The target is a PadR family transcriptional regulator from Mycobacteriaceae, possibly a single domain of it, and the binder is a nanobody. Every structure and outcome described here comes from computation, with nothing measured.

Target sequence: MDDSATLRGTELRYALTMYLLQHGPTSITDLIAALHEQGFAIVGHPPKSVSDALRWEMEHGRVYRRRRAVYAAWDDIPRATEYRIHQRVLTLREQAGRIRSEAGN

Starting nanobody, numbered sequentially along the chain: QVQLVESGGGLVRTGGSLRLSCAASGSTSSPPGAKWYRQAPGLQREWIATITSSGFTYYASSVEGRFTGSRENEETVYLYLNNLEPEDTAVYYCEVIFRRTREAYWGQGTQVTVSS

The nanobody's CDR2 lies against the target's helices and the loop around D75. Binder Y58 rests on target M18, L21, Q22, E82 and H86, with F56 nearby, while S53 and S54 hydrogen-bond to the target's backbone. In CDR3, I97 and R102 lean on target W74. Salt bridges join binder K35 to target D75, binder E95 to target R66, and binder R99 to target D76.

Mutations are always in the binder, and each variant is compared with the incumbent, the best design so far.

## Variant 1: G33L, S54A, F56M

Together, G33L, S54A and F56M are computed to be strongly unfavorable, and no reliable pose emerges. Leucine adds bulk beside target D75, alanine lacks the hydroxyl that bonded to the target's I77–R79 backbone, and methionine replaces a ring lying on target E82, Y83 and H86. Any of these could be responsible.

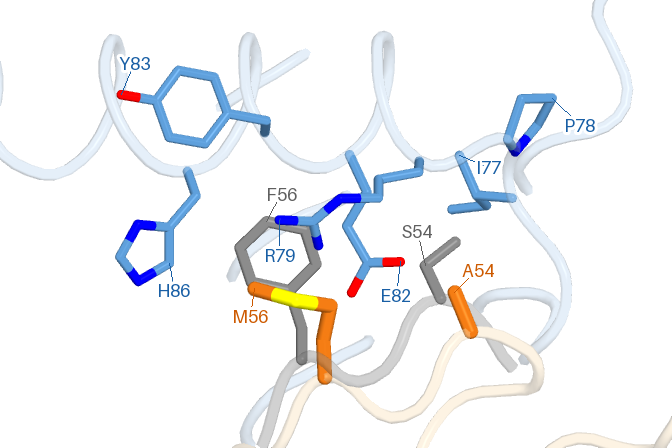
S54A and F56M, laid onto the earlier pose near target I77, R79, E82, Y83 and H86, with old side chains gray, new ones orange and target residues blue. These views use one predicted model apiece and draw its polar contacts as dashes; the description keeps to bonds found in a majority of the models.

## Variant 2: R102G

R102G leaves predicted binding essentially unchanged. The contact with target W74 disappears, as does binder K35's salt bridge, while binder Y37 gains a hydrogen bond to target R66. The arginine appears dispensable, but the starting design remains the incumbent.

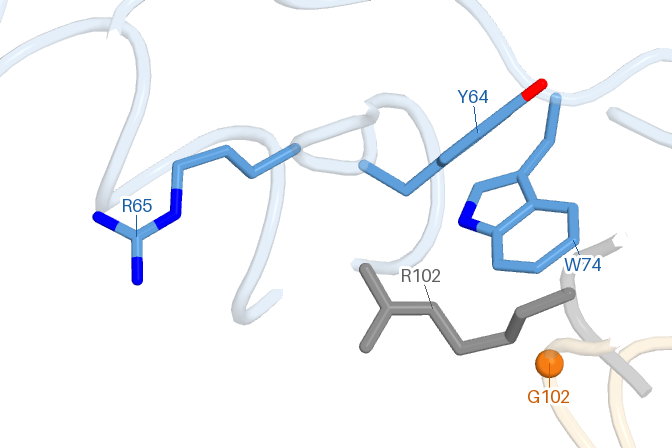
R102G beside target Y64, R65 and W74.

## Variant 3: S53F

The predicted effect of S53F is neutral, and it is not kept. Phenylalanine gives up the hydroxyl's bond to target D75 but retains the backbone-to-backbone bond and the contact with target D76. The main chain probably does the important work here.

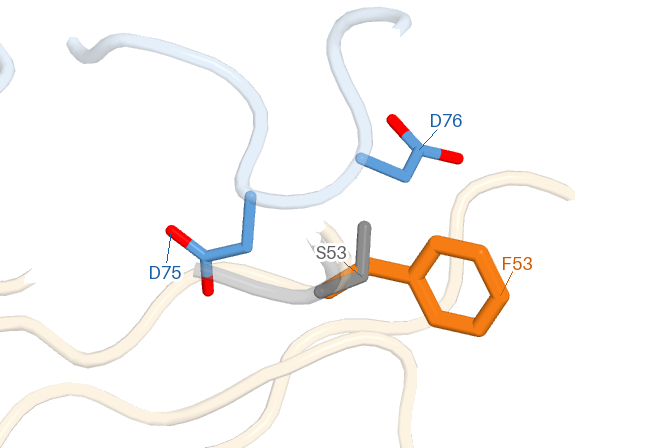
S53F next to target D75 and D76.

## Variant 4: G33A

G33A is level with the incumbent by the score and is set aside. The added methyl settles against target D75, which glycine only grazed, while binder K35 loses its salt bridge to that residue. A small side chain evidently fits, without net benefit.

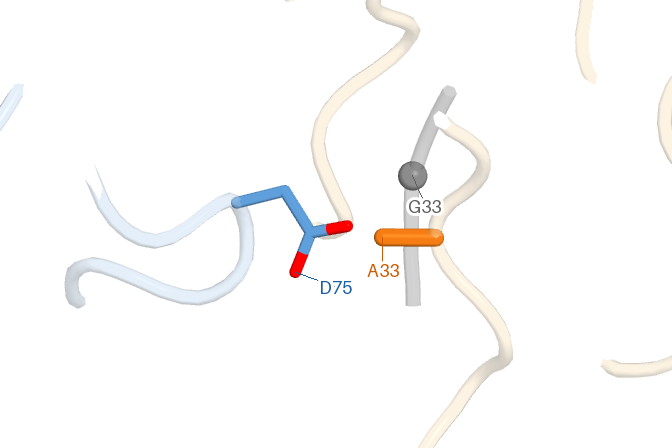
G33A with target D75.

## Variant 5: R102Q

With R102Q, the modelled interaction holds steady, so the incumbent stays. Glutamine lies on target W74 as arginine did, again suggesting that this position needs no positive charge.

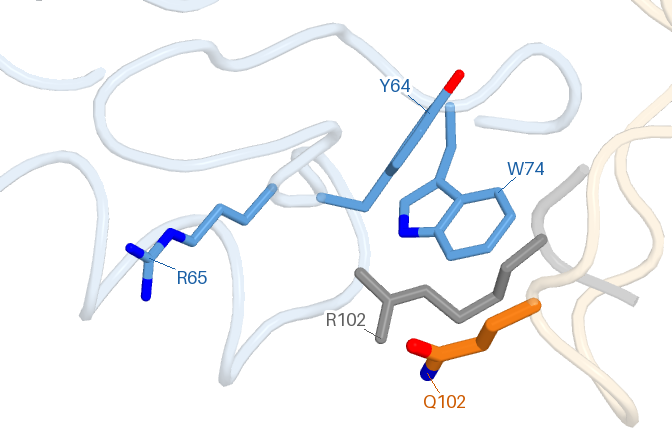
R102Q near target Y64, R65 and W74.

## Variant 6: Y58L

The Y58L variant is predicted to bind far more weakly and has no dependable pose. Tyrosine spanned target M18, L21, Q22, E82 and H86 and hydrogen-bonded to E82. Leucine is shorter and has neither ring nor hydroxyl, so it probably cannot bridge this partly polar surface.

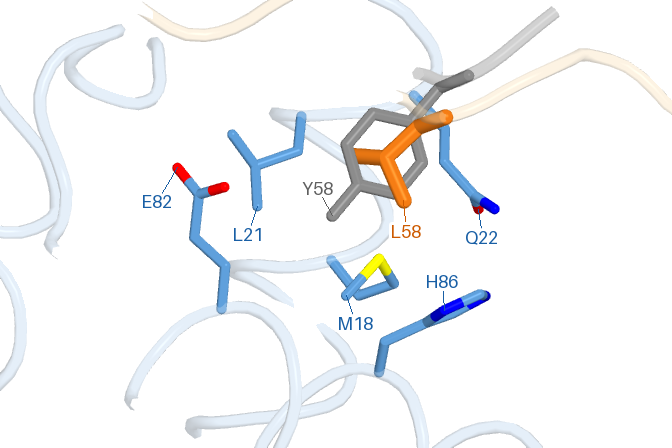
Y58L among target M18, L21, Q22, E82 and H86.

## Variant 7: T52N, R99M, R102F

Combining T52N, R99M and R102F has a strongly negative predicted effect, leaving the pose unresolved. T52 had bonded to target E82, R99 to target D76 and the G61 backbone, and R102 had touched target W74. Methionine cannot form R99's salt bridge, a plausible cost that cannot be separated from the other changes.

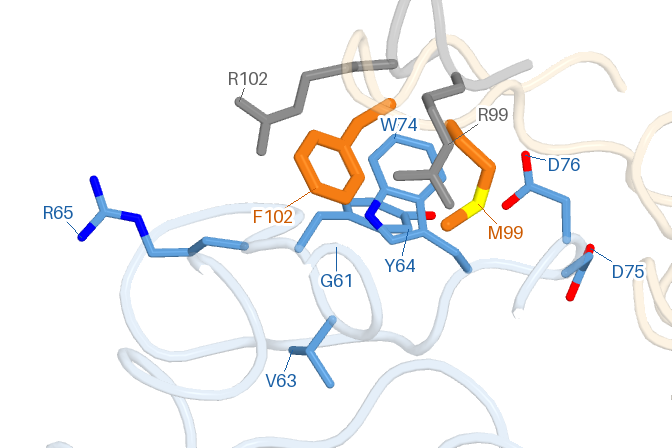
R99M and R102F, laid onto the earlier pose near target G61, Y64, W74 and D76.

## Variant 8: G33M, K35V

The pair G33M and K35V is far inferior by the score, and the model cannot place the binder with confidence. Valine removes the charge that paired with target D75, and methionine may crowd the same aspartate. Variants 2 and 4 tolerated losing that salt bridge, so its loss alone seems an incomplete explanation.

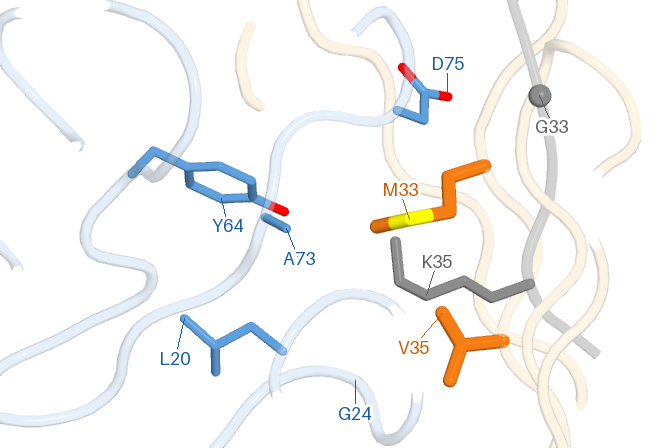
K35V and G33M near target G24, Y64, A73 and D75.

## Variant 9: S53R

S53R is computed to make no real difference and is not adopted. Arginine keeps the backbone bond to target D75 and touches target D76, but forms a salt bridge with neither. As with phenylalanine, the side chain seems to matter little.

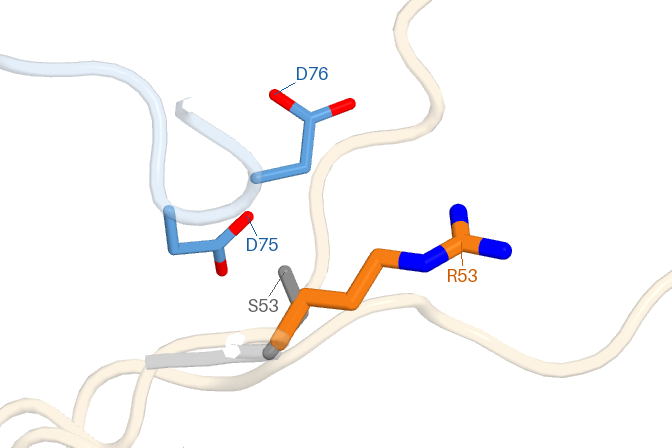
S53R alongside target D75 and D76.

## Variant 10: R102M

R102M is computed to be favorable and becomes the incumbent. Methionine stays on target W74, and its flexible, nonpolar chain may suit the indole better than arginine or glutamine does. Elsewhere, binder W47 extends onto target G24 and P25, while binder T52 loses its hydrogen bond to target E82.

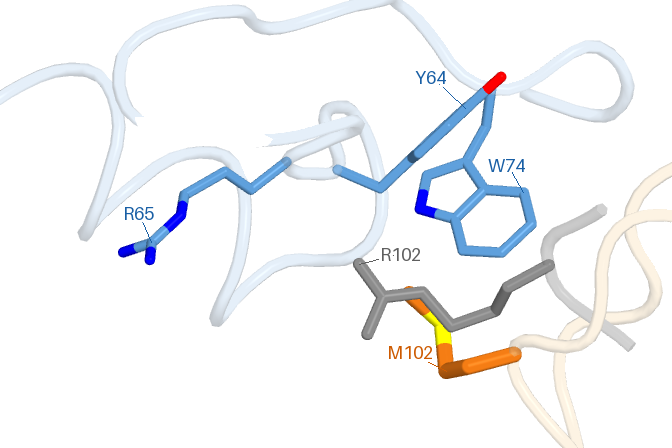
R102M by target Y64, R65 and W74.

## Variant 11: A34K

The modelled interaction gets stronger with A34K, which is carried forward. Lysine only brushes target D75, as alanine did, so direct contact does not explain the gain. The effect may be indirect, since neighboring binder K35 acquires a hydrogen bond to target Y64.

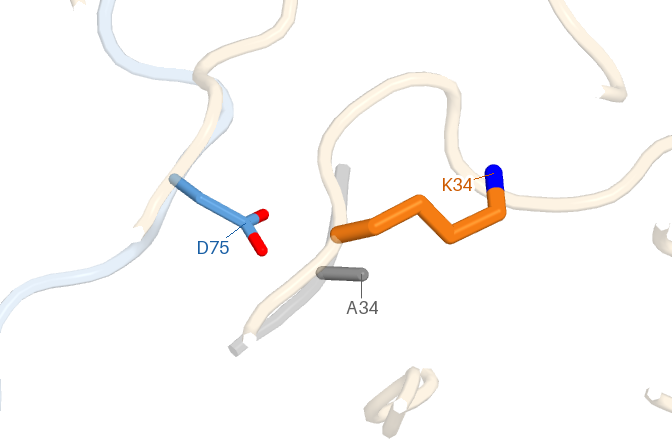
A34K near target D75.

## Variant 12: R99S

R99S has a negative predicted effect and is dropped. Serine still touches target W74 and hydrogen-bonds to target D76, but the salt bridge and the bond to the target's G61 backbone are gone. Both length and charge seem useful here.

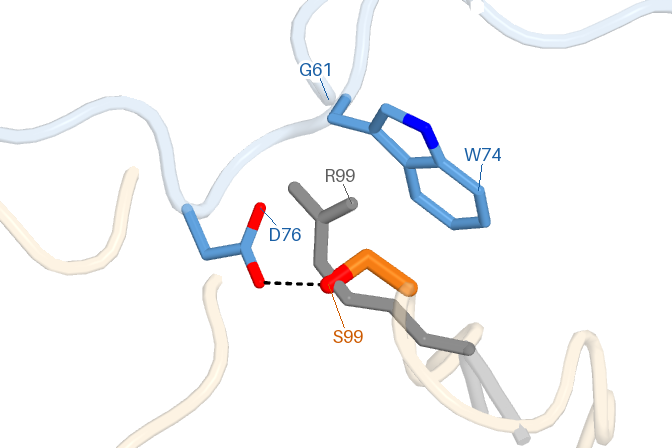
R99S with target G61, W74 and D76.

## Variant 13: G33Y, Y58H

With G33Y and Y58H, the nanobody is predicted to bind much more weakly. The new tyrosine finds no lasting partner. Histidine retains target L21, Q22 and the bond to E82, but no longer reaches M18 or H86. The smaller footprint may contribute, as may the bulk at binder position 33.

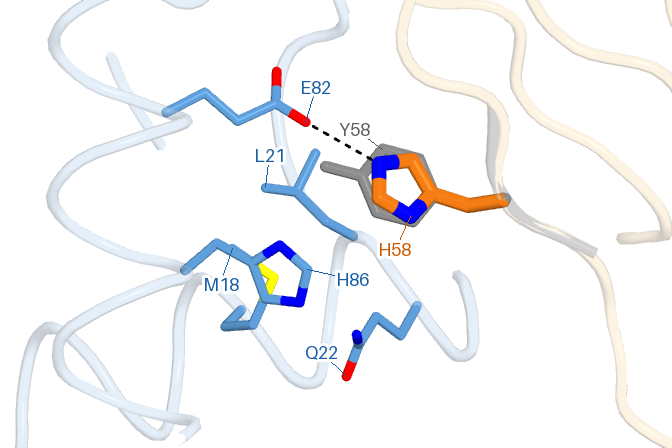
Y58H facing target M18, L21, Q22, E82 and H86.

## Variant 14: T52L

The T52L variant is superior by the score and takes over as incumbent. Threonine had already lost its bond to target E82, so leucine sacrifices little and may fill the space beside target D75 better. Binder K35 regains its salt bridge to that aspartate, although binder S54 loses bonds to target R79 and E82.

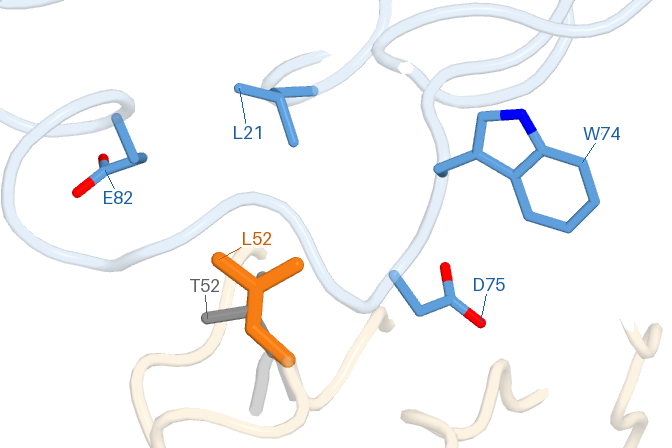
T52L amid target L21, W74, D75 and E82.

## Variant 15: R99I

R99I makes the modelled interaction much weaker, and no trustworthy pose remains. Isoleucine's side chain can neither pair with target D76 nor donate a hydrogen bond to the target's G61 backbone. Serine at least kept a polar link to D76, which may explain its smaller penalty.

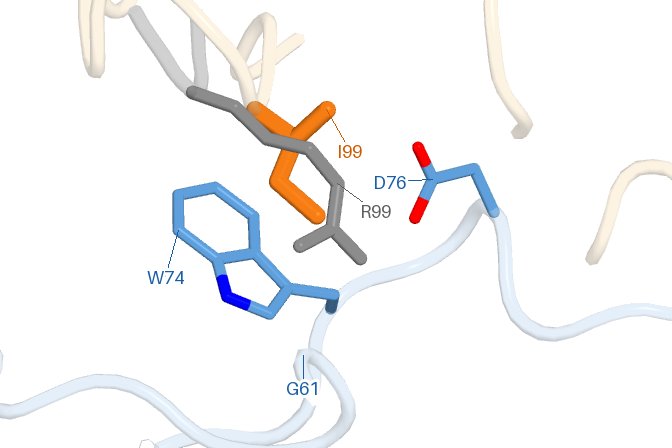
R99I close to target G61, W74 and D76.

## Variant 16: L52I

L52I is computed to be unfavorable, so leucine stays. Both isomers touch target D75, but with isoleucine, binder K35 and R99 lose packing against target D75 and D76, respectively. Branching close to the backbone, which threonine shares, may fit this spot less well.

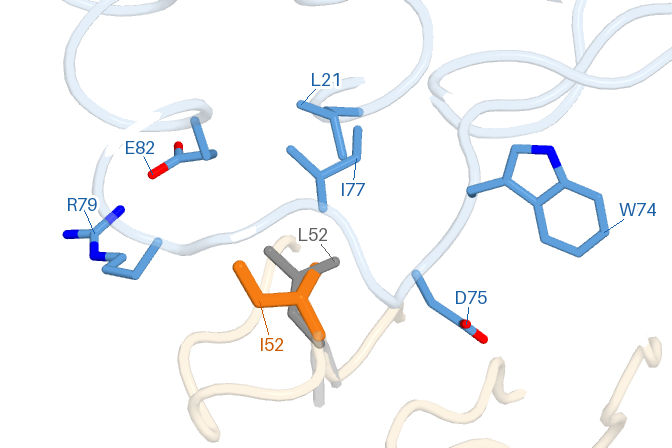
L52I surrounded by target L21, W74, D75, R79 and E82.

## Variant 17: I51V

Predicted binding hardly moves with I51V, and the incumbent stands. Isoleucine had no consistent contact and valine only skims target D75, as expected of a position at the margin of the interface.

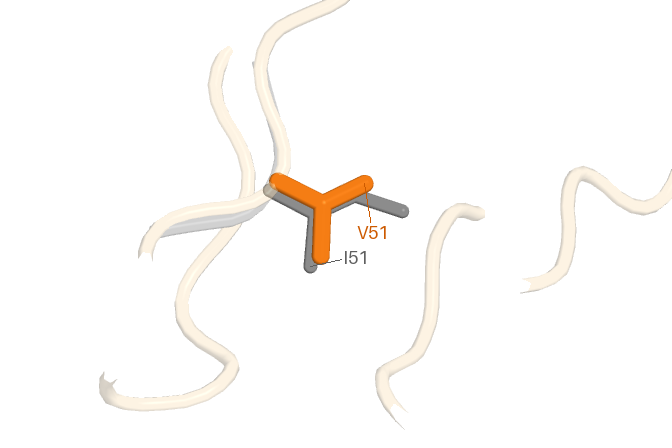
I51V, with no target residue close enough to be drawn.

## Variant 18: F98L, R99K

The predicted effect of F98L with R99K is positive, and both enter the incumbent. Position 98 goes from a glancing touch on target W74 to no stable contact. Lysine preserves arginine's salt bridge to target D76, its bond to the G61 backbone and its packing on W74. This suggests why lysine is tolerated, but the contacts do not reveal which mutation brings the gain.

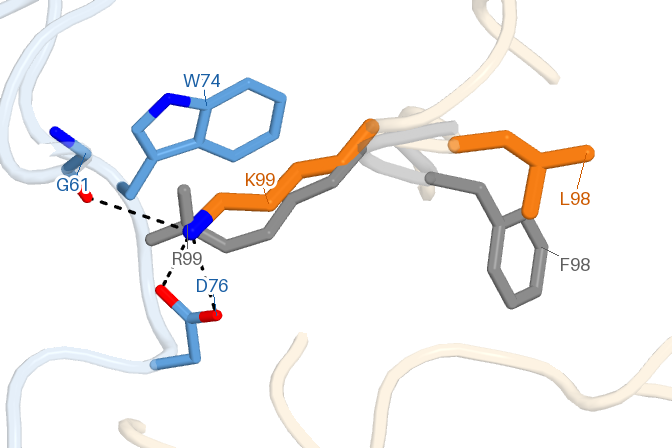
R99K and F98L near target G61, W74 and D76.

## Variant 19: K34V, F56I, I97V

The variant carrying K34V, F56I and I97V is predicted to bind more tightly and becomes the incumbent. V34 loses the backbone bond that K34 had formed with target D75, I56 touches target E82 as well as R79, and V97 keeps target Y64 and W74. Binder K35 recovers the salt bridge it lost in variant 18, and binder L52 reaches target L21. The smaller side chains may allow closer seating, though none can be credited alone.

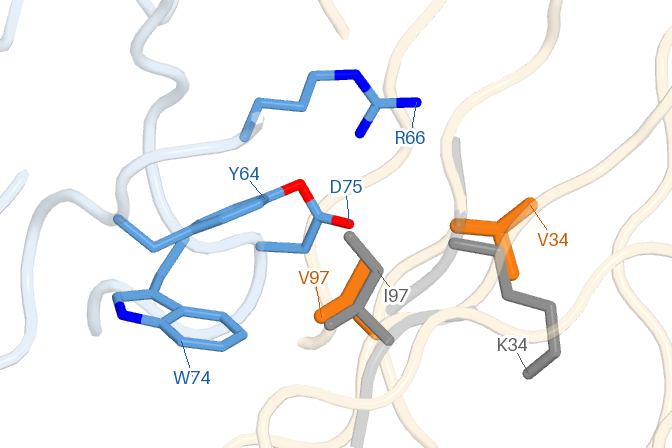
I97V and K34V with target Y64, R66, W74 and D75.

## The resulting design

Variant 19 is the best overall, with a confidently modelled interface and far stronger predicted binding than the start. It carries A34V, T52L, F56I, I97V, F98L, R99K and R102M.

Final sequence: QVQLVESGGGLVRTGGSLRLSCAASGSTSSPPGVKWYRQAPGLQREWIATILSSGITYYASSVEGRFTGSRENEETVYLYLNNLEPEDTAVYYCEVVLKRTMEAYWGQGTQVTVSS

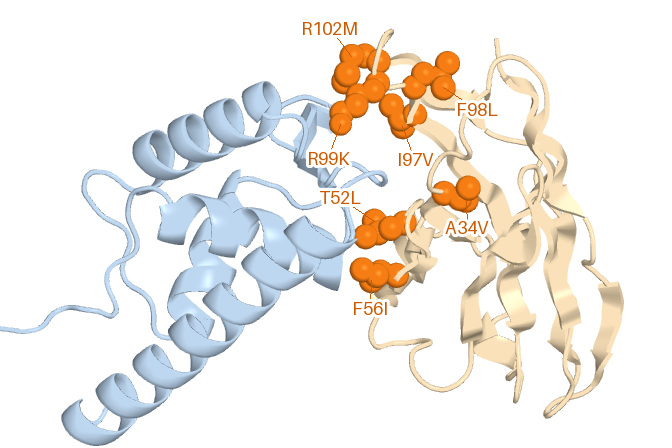
The whole final complex, with the target pale blue, the binder pale orange and side chains that differ from the start as orange spheres.

## What this target wants

The predictions favor tyrosine at binder position 58, lying across target L21 and Q22 and bonding to E82, and a long, positive side chain at 99, linking target D76 to the G61 backbone. Nonpolar contacts complement these: leucine at 52 against target L21 and D75, and methionine at 102 with a branched aliphatic residue at 97 over target Y64 and W74.

The best model also retains binder K35 and E95 opposite target D75 and R66, binder W47 along target Q22–P25, and binder S54 at target R79, though none is tested alone. Position 53 binds through its backbone and accepts very different side chains.

The predictions disfavor leucine at 58, serine or isoleucine at 99, and isoleucine at 52. Position 33 is safest small: every bulky replacement belongs to a variant with much weaker predicted binding, although always alongside other mutations.